The starting design was a 118-residue nanobody, modelled against a NUDIX hydrolase from Chloroflexota with its CDR3 loop reaching into a pocket and CDR1 lying along the rim.

Target sequence: MNPKSDQRIDDQERYLVVPRTLVFLFDEQDRVLLLKGAENKIRWAGLYNGIGGHVERGEDIIDAAYRELQEEAGISDVDLYFCCQITIDVSEQVGVMIFVFKGDCLNHKFTESPEGTLSWVHLDEIKSKPVVEDLPVLIPLIKAHKPTSPIIVGKYRYNKNGDLETLFR

Starting design: QVQLVETGGGLVQAGGSLRLSCATSGFFRYVEAMGWYRQAPGKERELVASITRDGATRYADSVKGRFTISRDNAKNTISLEMNSLKPDDTAVYYCNIAWRWTGGFSNWGQGTQVTVSS

This is the structural model for those sequences.
């Protein structure tokens, strides 16, 4: 028996997920570090977004979170902790699992990302900036999370009207 | 599998036309924006054209007036109509997407080769 067939890893009916990380850094002035995509680059849409990316072969989610933070912002001197996992069903057979990390950053230094422009955005300004759709709901939850709190579990879906529904518990 | 499948490439003489297509597996409700990119040998991959969920389009200066991006929500496809092709347009063309949620990045497809002979 083929080990892949026995575990049904290559079976088209098995639900598969793409693992991704997302990193939010907060400072002492209630600002969060966000990345605004460049119009001519891969994150183009002109929207503020988080720092993150795919988990690569050979990495765990912690490895990936630190790697993405270093690659996109040049930051390596913060402690990250895992606080939230979000599941998004993209199709009947494929989804995305996002592993969200939080950190406090007192050193406001960063290097510019090839993906876009980094900036510290005050939490009160999130709703007034061009942000990806879930940020206004997600950021307050992550900001309020403490290391001793239970892991937040989230699920996203879009209803028949095209509205984003976010469920957290 | 979350996949983007590019088709429509080929060999064409300068001044000719091609239409590229990128099929998605019903993703459009989750997509904020889509784009076509190209990579010529020895060069970096560059954005050629993009279209947002609301229909706004953007083009690289080198293709303005010659290329047209469009989307078909019923078929879950995006297309790039390429007219007045030049040898400098020779490249592998890729489609890609930006997701509607935080940290959403797209996967690259395998691409489709476009070759423009002089």
């Amino acid at each position: 028996m083929n080990p892949k067939s026995d575990q049904r890893i290559d079976d088209q009916e098995r639900y598969l997920v793409v693992p991704r990380t997302l990193v939010f850094l907060f400072d002492e002035q209630d600002r969060v570090l966000l990345l605004k995509g460049a119009e001519n680059k891969i994150r183009w849409a002109g929207l503020y977004n988080g720092i993150g990316g795919h988990v690569e072969r050979g990495e765990d989610i912690i490895d990936a979170a630190y790697r993405e933070l270093q690659e996109e912002a040049g930051i390596s001197d913060v402690d990250l902790y895992f606080c939230c996992q979000i599941t998004i069903d993209v199709s009947e057979q494929v989804g995305v699992m996002i592993f969200v990390f939080k950190g406090d950053c007192l050193n406001h230094k960063f290097t510019e990302s090839p993906e876009g422009t980094l900036s510290w955005v005050h939490l009160d300004e999130i709703k007034s900036k061009p942000v990806v759709e879930d940020l206004p709901v997600l950021i307050p939850l992550i900001k309020a999370h403490k290391p001793t709190s239970p892991i937040i579990v989230g699920k996203y879906r879009y209803n028949k009207n095209g509205d984003l529904e976010t469920l957290f518990r | 599998q979350v996949q983007l499948v590019e088709t429509g490439g080929g060999l064409v003489q300068a001044g000719g036309s091609l239409r590229l297509s990128c099929a998605t597996s019903g993703f459009f409700r989750y997509v904020e924006a889509m784009g076509w990119y190209r990579q010529a040998p020895g060069k970096e991959r560059e954005l050629v054209a993009s279209i947002t969920r609301d229909g706004a389009t953007r083009y690289a200066d080198s293709v303005k007036g010659r290329f047209t991006i469009s989307r078909d929500n019923a078929k879950n496809t995006i297309s790039l109509e390429m007219n007045s092709l030049k040898p400098d347009d020779t490249a592998v063309y890729y489609c890609n997407i930006a997701w509607r949620w935080t940290g959403g990045f797209s996967n690259w497809g395998q691409g489709t080769q476009v070759t423009v002979s002089s």

In CDR3, Trp101 met a hydrophobic patch, Thr102 hydrogen-bonded to target Asp134, and Arg100 paired with target Glu133. CDR1 rested on target Val90 and Tyr158. Numbering runs sequentially along each chain and follows no antibody scheme. All structures and binding effects here were computed, and none was checked by experiment. Each candidate was built on the best design so far, called the template.

The first candidate had serine in place of Tyr30, asparagine in place of Arg58 and serine in place of Gly104. On the target, Tyr30 had touched Val90 and Tyr158 and hydrogen-bonded to the Asp89 backbone, Arg58 had paired with Glu39, and Gly104 had grazed Arg20. Given these swaps, the model expected greatly diminished binding. No reliable pose emerged, and the loss could not be traced to any one swap.

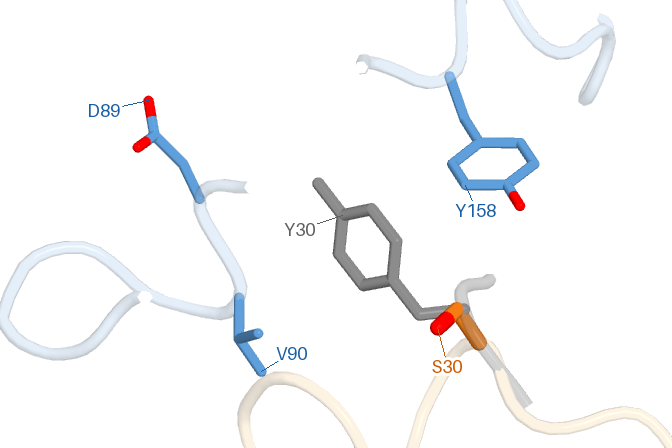
Serine (orange) in place of Tyr30 (gray), overlaid on the template's pose, with target Asp89, Val90 and Tyr158 (blue). Dashes in these pictures mark polar contacts in a single prediction; the discussion ignores those that don't recur across predictions.

Next came tyrosine in place of Arg29, proline in place of Ile51 and serine in place of Gly103. Arg29 had leaned on target Tyr158, Ile51 in CDR2 had no steady partner, and the Gly103 backbone had hydrogen-bonded to target Asn49. With these swaps, predicted affinity fell sharply. The binder could not be placed with confidence. Proline may have distorted the fold, or serine may have crowded the pocket.

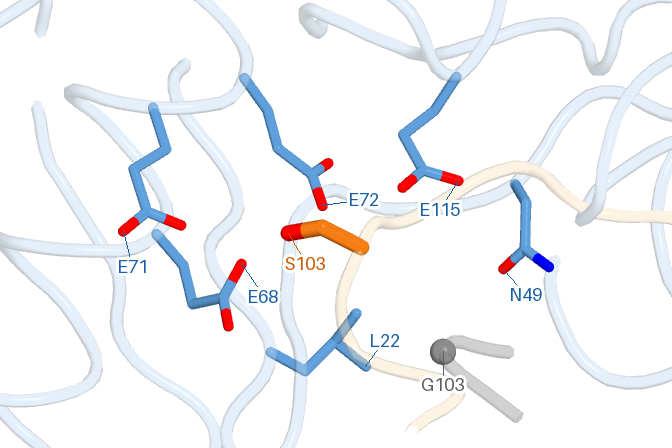
Serine in place of Gly103, overlaid on the template's pose near target Leu22 and Asn49.

A single swap put arginine in place of Tyr30, the CDR1 ring lying against target Val90 and Tyr158. This binder was predicted to underperform the template by a wide margin. Its pose was uncertain, but a flexible, charged side chain was probably a poor substitute for a ring on that largely nonpolar surface.

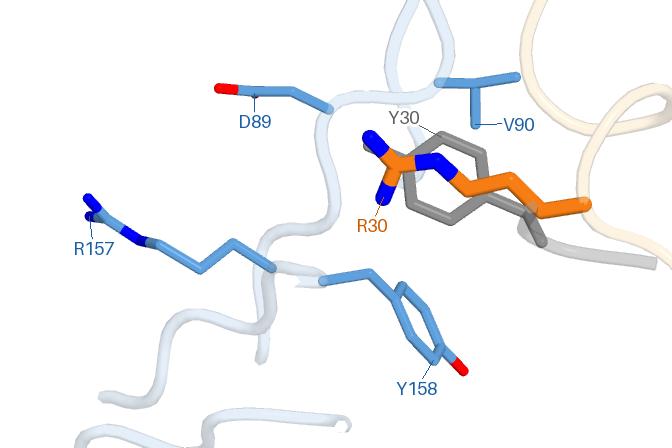
Arginine in place of Tyr30, overlaid on the template's pose near target Val90, Arg157 and Tyr158.

Another candidate carried valine in place of Ser50 and isoleucine in place of Thr102. Ser50 in CDR2 had made no lasting contact, while Thr102 had bonded to target Asp134 amid Leu22, Val132, Leu135 and Leu138. Relative to the template, the pair seemed to disfavor complex formation in the model. No dependable pose resulted. Isoleucine is larger than threonine and lacks its hydroxyl, a plausible cause, though valine may have contributed.

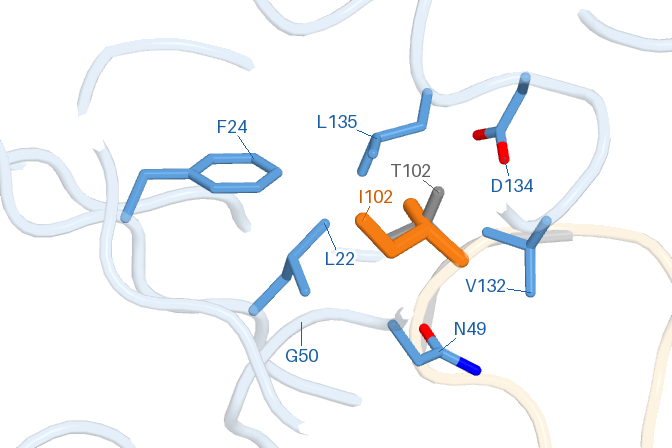
Isoleucine in place of Thr102, with target Leu22, Val132, Asp134 and Leu135.

Proline then went in place of Gly103, the CDR3 residue whose backbone had bonded to target Asn49. Once it was introduced, the modelled interaction weakened greatly. The complex had no clear arrangement. Proline restricts the backbone and has no amide hydrogen to donate, so the loop probably needed glycine's flexibility or small size.

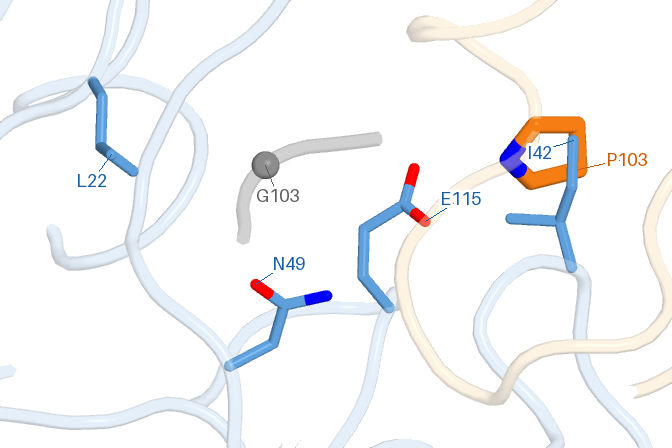
Proline in place of Gly103, overlaid on the template's pose near target Leu22, Ile42 and Asn49.

The next swap was serine in place of Thr102, which had held target Asp134 from among hydrophobic neighbors. Given serine, the model expected improved binding, and this candidate became the template. Ser102 kept the hydrogen bonds to Asp134 and still touched target Leu22 and Leu135. Binder Phe27 and Arg29 gained hydrogen bonds to the target backbone at Val90 and Tyr158, while Trp99 left Val90. Dropping a methyl group while keeping the hydroxyl may have let the loops settle more comfortably.

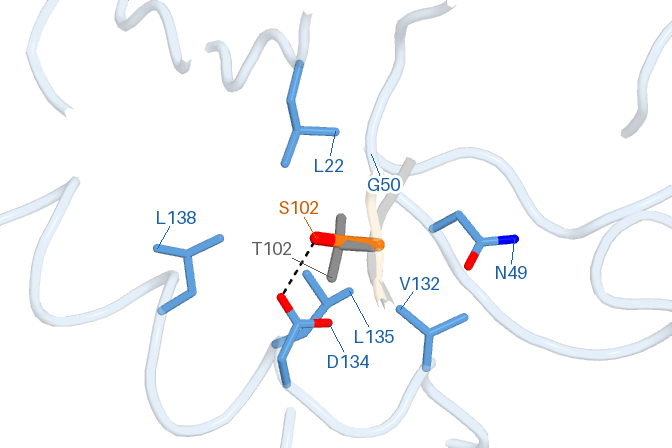
Serine in place of Thr102, with target Leu22, Asp134 and Leu135.

Isoleucine in place of Trp99 was combined with methionine in place of Ser102. Trp99 had only brushed target Arg20 and Trp44, whereas Ser102 had bonded to Asp134. With these swaps, computed affinity dropped steeply. There was no trustworthy pose to inspect. Methionine may have been too long and nonpolar for the site, although losing the tryptophan could also have mattered.

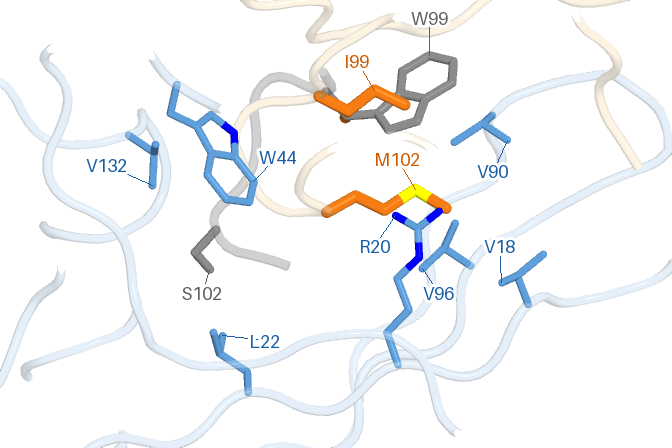
Methionine in place of Ser102 and isoleucine in place of Trp99, overlaid on the template's pose near target Arg20, Leu22 and Trp44.

The following candidate had aspartate in place of Arg58 and tyrosine in place of Arg100. These arginines had formed salt bridges with target Glu39 and Glu133, respectively, and Arg100 had also reached Tyr158 and the Gly162 backbone. This binder was predicted to fall far short of the template. In a shifted pose, Asp58 had no steady partner, and Tyr100 touched target Leu47 and made a backbone hydrogen bond with Glu133. Losing both salt bridges was a likely cause, though their shares could not be separated.

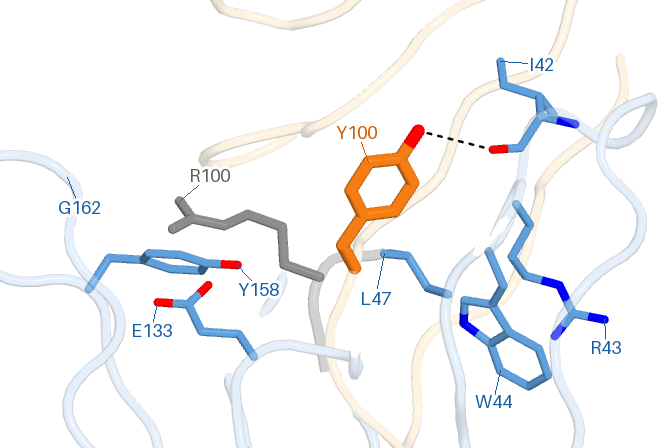
Tyrosine in place of Arg100, with target Leu47, Glu133 and Tyr158.

Phenylalanine was tried in place of Trp101, which had nestled against target Ile88, Val90, Tyr156 and Tyr158. Relative to the template, the swap seemed to leave predicted complex formation about the same, and it was not adopted. Phe101 traded Tyr158 for target Val96 and Ile98, while binder Val2 and Phe27 lost contacts at the rim. The smaller ring apparently served this hydrophobic patch about equally well.

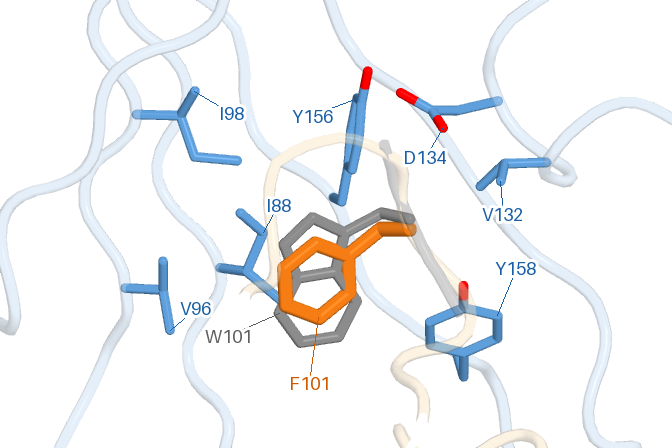
Phenylalanine in place of Trp101, with target Ile88, Val96, Ile98 and Tyr156.

Phenylalanine in place of Trp101 was then joined by alanine in place of Gly26 and leucine in place of Phe105. Trp101 had occupied the hydrophobic patch, Gly26 had skimmed target Val90 and Ser91, and Phe105 had lain against Arg20, Arg43, Trp44, Gly52 and Gly53. Once all three were introduced, the modelled interaction strengthened, and they were carried forward. Phe101 sat as it had alone, Ala26 stayed peripheral, Leu105 touched only target Arg20, and Trp99 returned to Val90. Since Phe101 alone had been neutral, the gain probably involved one or both other swaps, but the contacts did not clearly explain it.

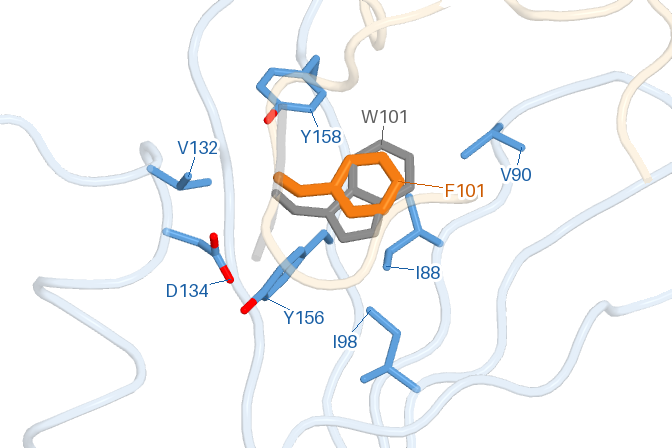
Phenylalanine in place of Trp101, with target Ile88, Val90, Ile98 and Tyr156.

Next, phenylalanine went in place of Ser102, which had bonded to target Asp134 and touched Leu135. Given this swap, the model expected diminished binding. The pose shifted, and Phe102 lay against target Arg20 with its backbone bonded to Asn49. The ring presumably could not fit where serine had, and it offered Asp134 no hydroxyl.

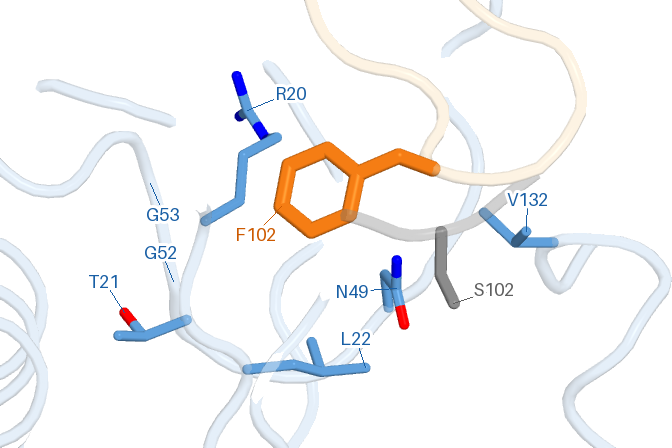
Phenylalanine in place of Ser102, with target Arg20, Leu22 and Asn49.

Serine in place of Tyr30 was paired with leucine in place of Phe101. Tyr30 had spanned target Ile88 to Val90, Arg157 and Tyr158, and Phe101 had touched Ile88, Val90, Val96, Ile98 and Tyr156. With both swaps, predicted affinity fell a long way. Ser30 retained only Val90 and Tyr158, while Leu101 exchanged Val90, Val96 and Ile98 for target Asp134 and Leu164. Removing two rings likely left the hydrophobic surface poorly covered.

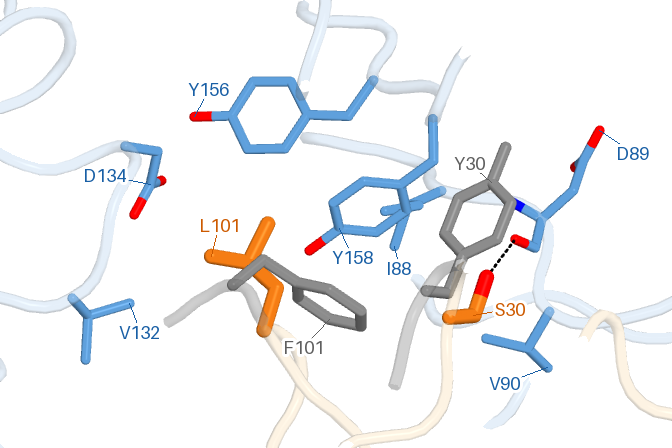
Leucine in place of Phe101 and serine in place of Tyr30, with target Ile88, Val90, Tyr156 and Tyr158.

Another candidate had lysine in place of Arg58 and tryptophan in place of Ser106. Both old residues had been marginal in this template, Arg58 near target Glu39 and Ala45, and Ser106 near Arg20, Arg43 and His54. This binder was predicted to outbind the template and replaced it. Lys58 stayed marginal, but Trp106 lay against target Ile42 and Arg43, and binder Tyr30 and Ser102 gained hydrogen bonds. The broad indole may have supplied useful packing, though it was never tested alone.

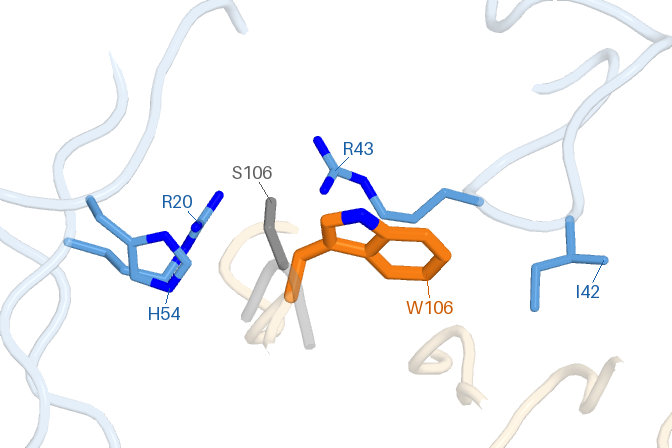
Tryptophan in place of Ser106, with target Arg20, Ile42, Arg43 and His54.

Three CDR3 swaps followed: histidine in place of Phe101, serine in place of Gly103 and valine in place of Leu105. Phe101 had filled the patch around target Ile88, the Gly103 backbone had bonded to Arg20, and Leu105 had touched Val18 and Val96. Once these were introduced, the computed interaction weakened severely. No convincing pose was found. A polar ring in the patch and the loss of glycine were both plausible causes.

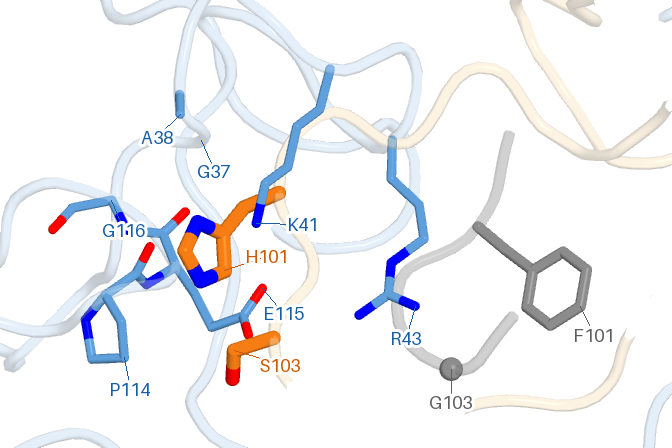
Histidine in place of Phe101 and serine in place of Gly103, overlaid on the template's pose near target Lys41, Arg43 and Glu115.

Leucine in place of Phe27 came with phenylalanine in place of Arg29 and isoleucine in place of Phe101. Phe27 had run along target Asp89 to Glu92, Arg29 had bonded to the Tyr158 backbone, and Phe101 had sat in the hydrophobic patch. Given these swaps, the model expected much poorer binding. The binder shifted, leaving Leu27 scarcely touching Val90, Phe29 on Tyr158 without the hydrogen bond, and Ile101 against target Ile88, Tyr158 and Leu164. Together the swaps probably loosened the hold around Val90.

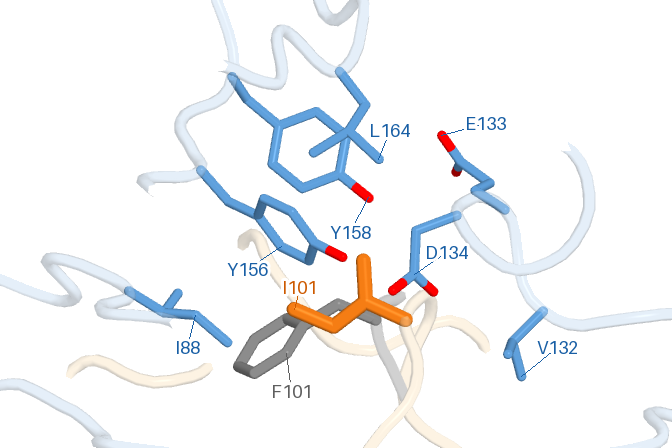
Isoleucine in place of Phe101, with target Ile88, Tyr158 and Leu164.

The best design overall was the template that gained Lys58 and Trp106, and it also carried Ala26, Phe101, Ser102 and Leu105. It was predicted to bind far better than the start, with a confidently modelled interface.

Final design: QVQLVETGGGLVQAGGSLRLSCATSAFFRYVEAMGWYRQAPGKERELVASITRDGATKYADSVKGRFTISRDNAKNTISLEMNSLKPDDTAVYYCNIAWRFSGGLWNWGQGTQVTVSS

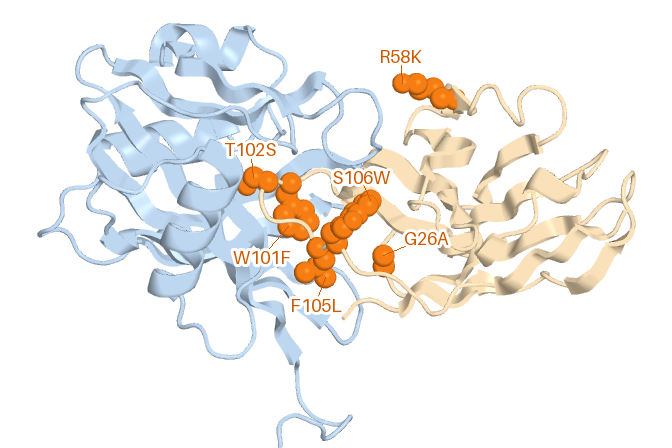
The final complex, with the target pale blue, the binder pale orange and the side chains that differ from the start as orange spheres.

The predictions favored an interface carried by CDR3 and braced by CDR1. Binder position 101 suited a hydrophobic aromatic ring, phenylalanine or tryptophan, against target Ile88, Val90 and Tyr156. Position 102 suited a small hydroxyl side chain for target Asp134, with serine ahead of threonine, followed by glycine at 103. The best design kept Arg100 for target Glu133, and Phe27, Arg29 and Tyr30 along target Val90 and Tyr158. Leucine at 105 and tryptophan at 106 were favored as parts of combinations. Single swaps argued against arginine at 30, phenylalanine at 102 and proline at 103. Combined swaps argued, less directly, against other large nonpolar residues at 102, giving up the salt bridges, or removing the hydrophobic rings at 27, 30 and 101.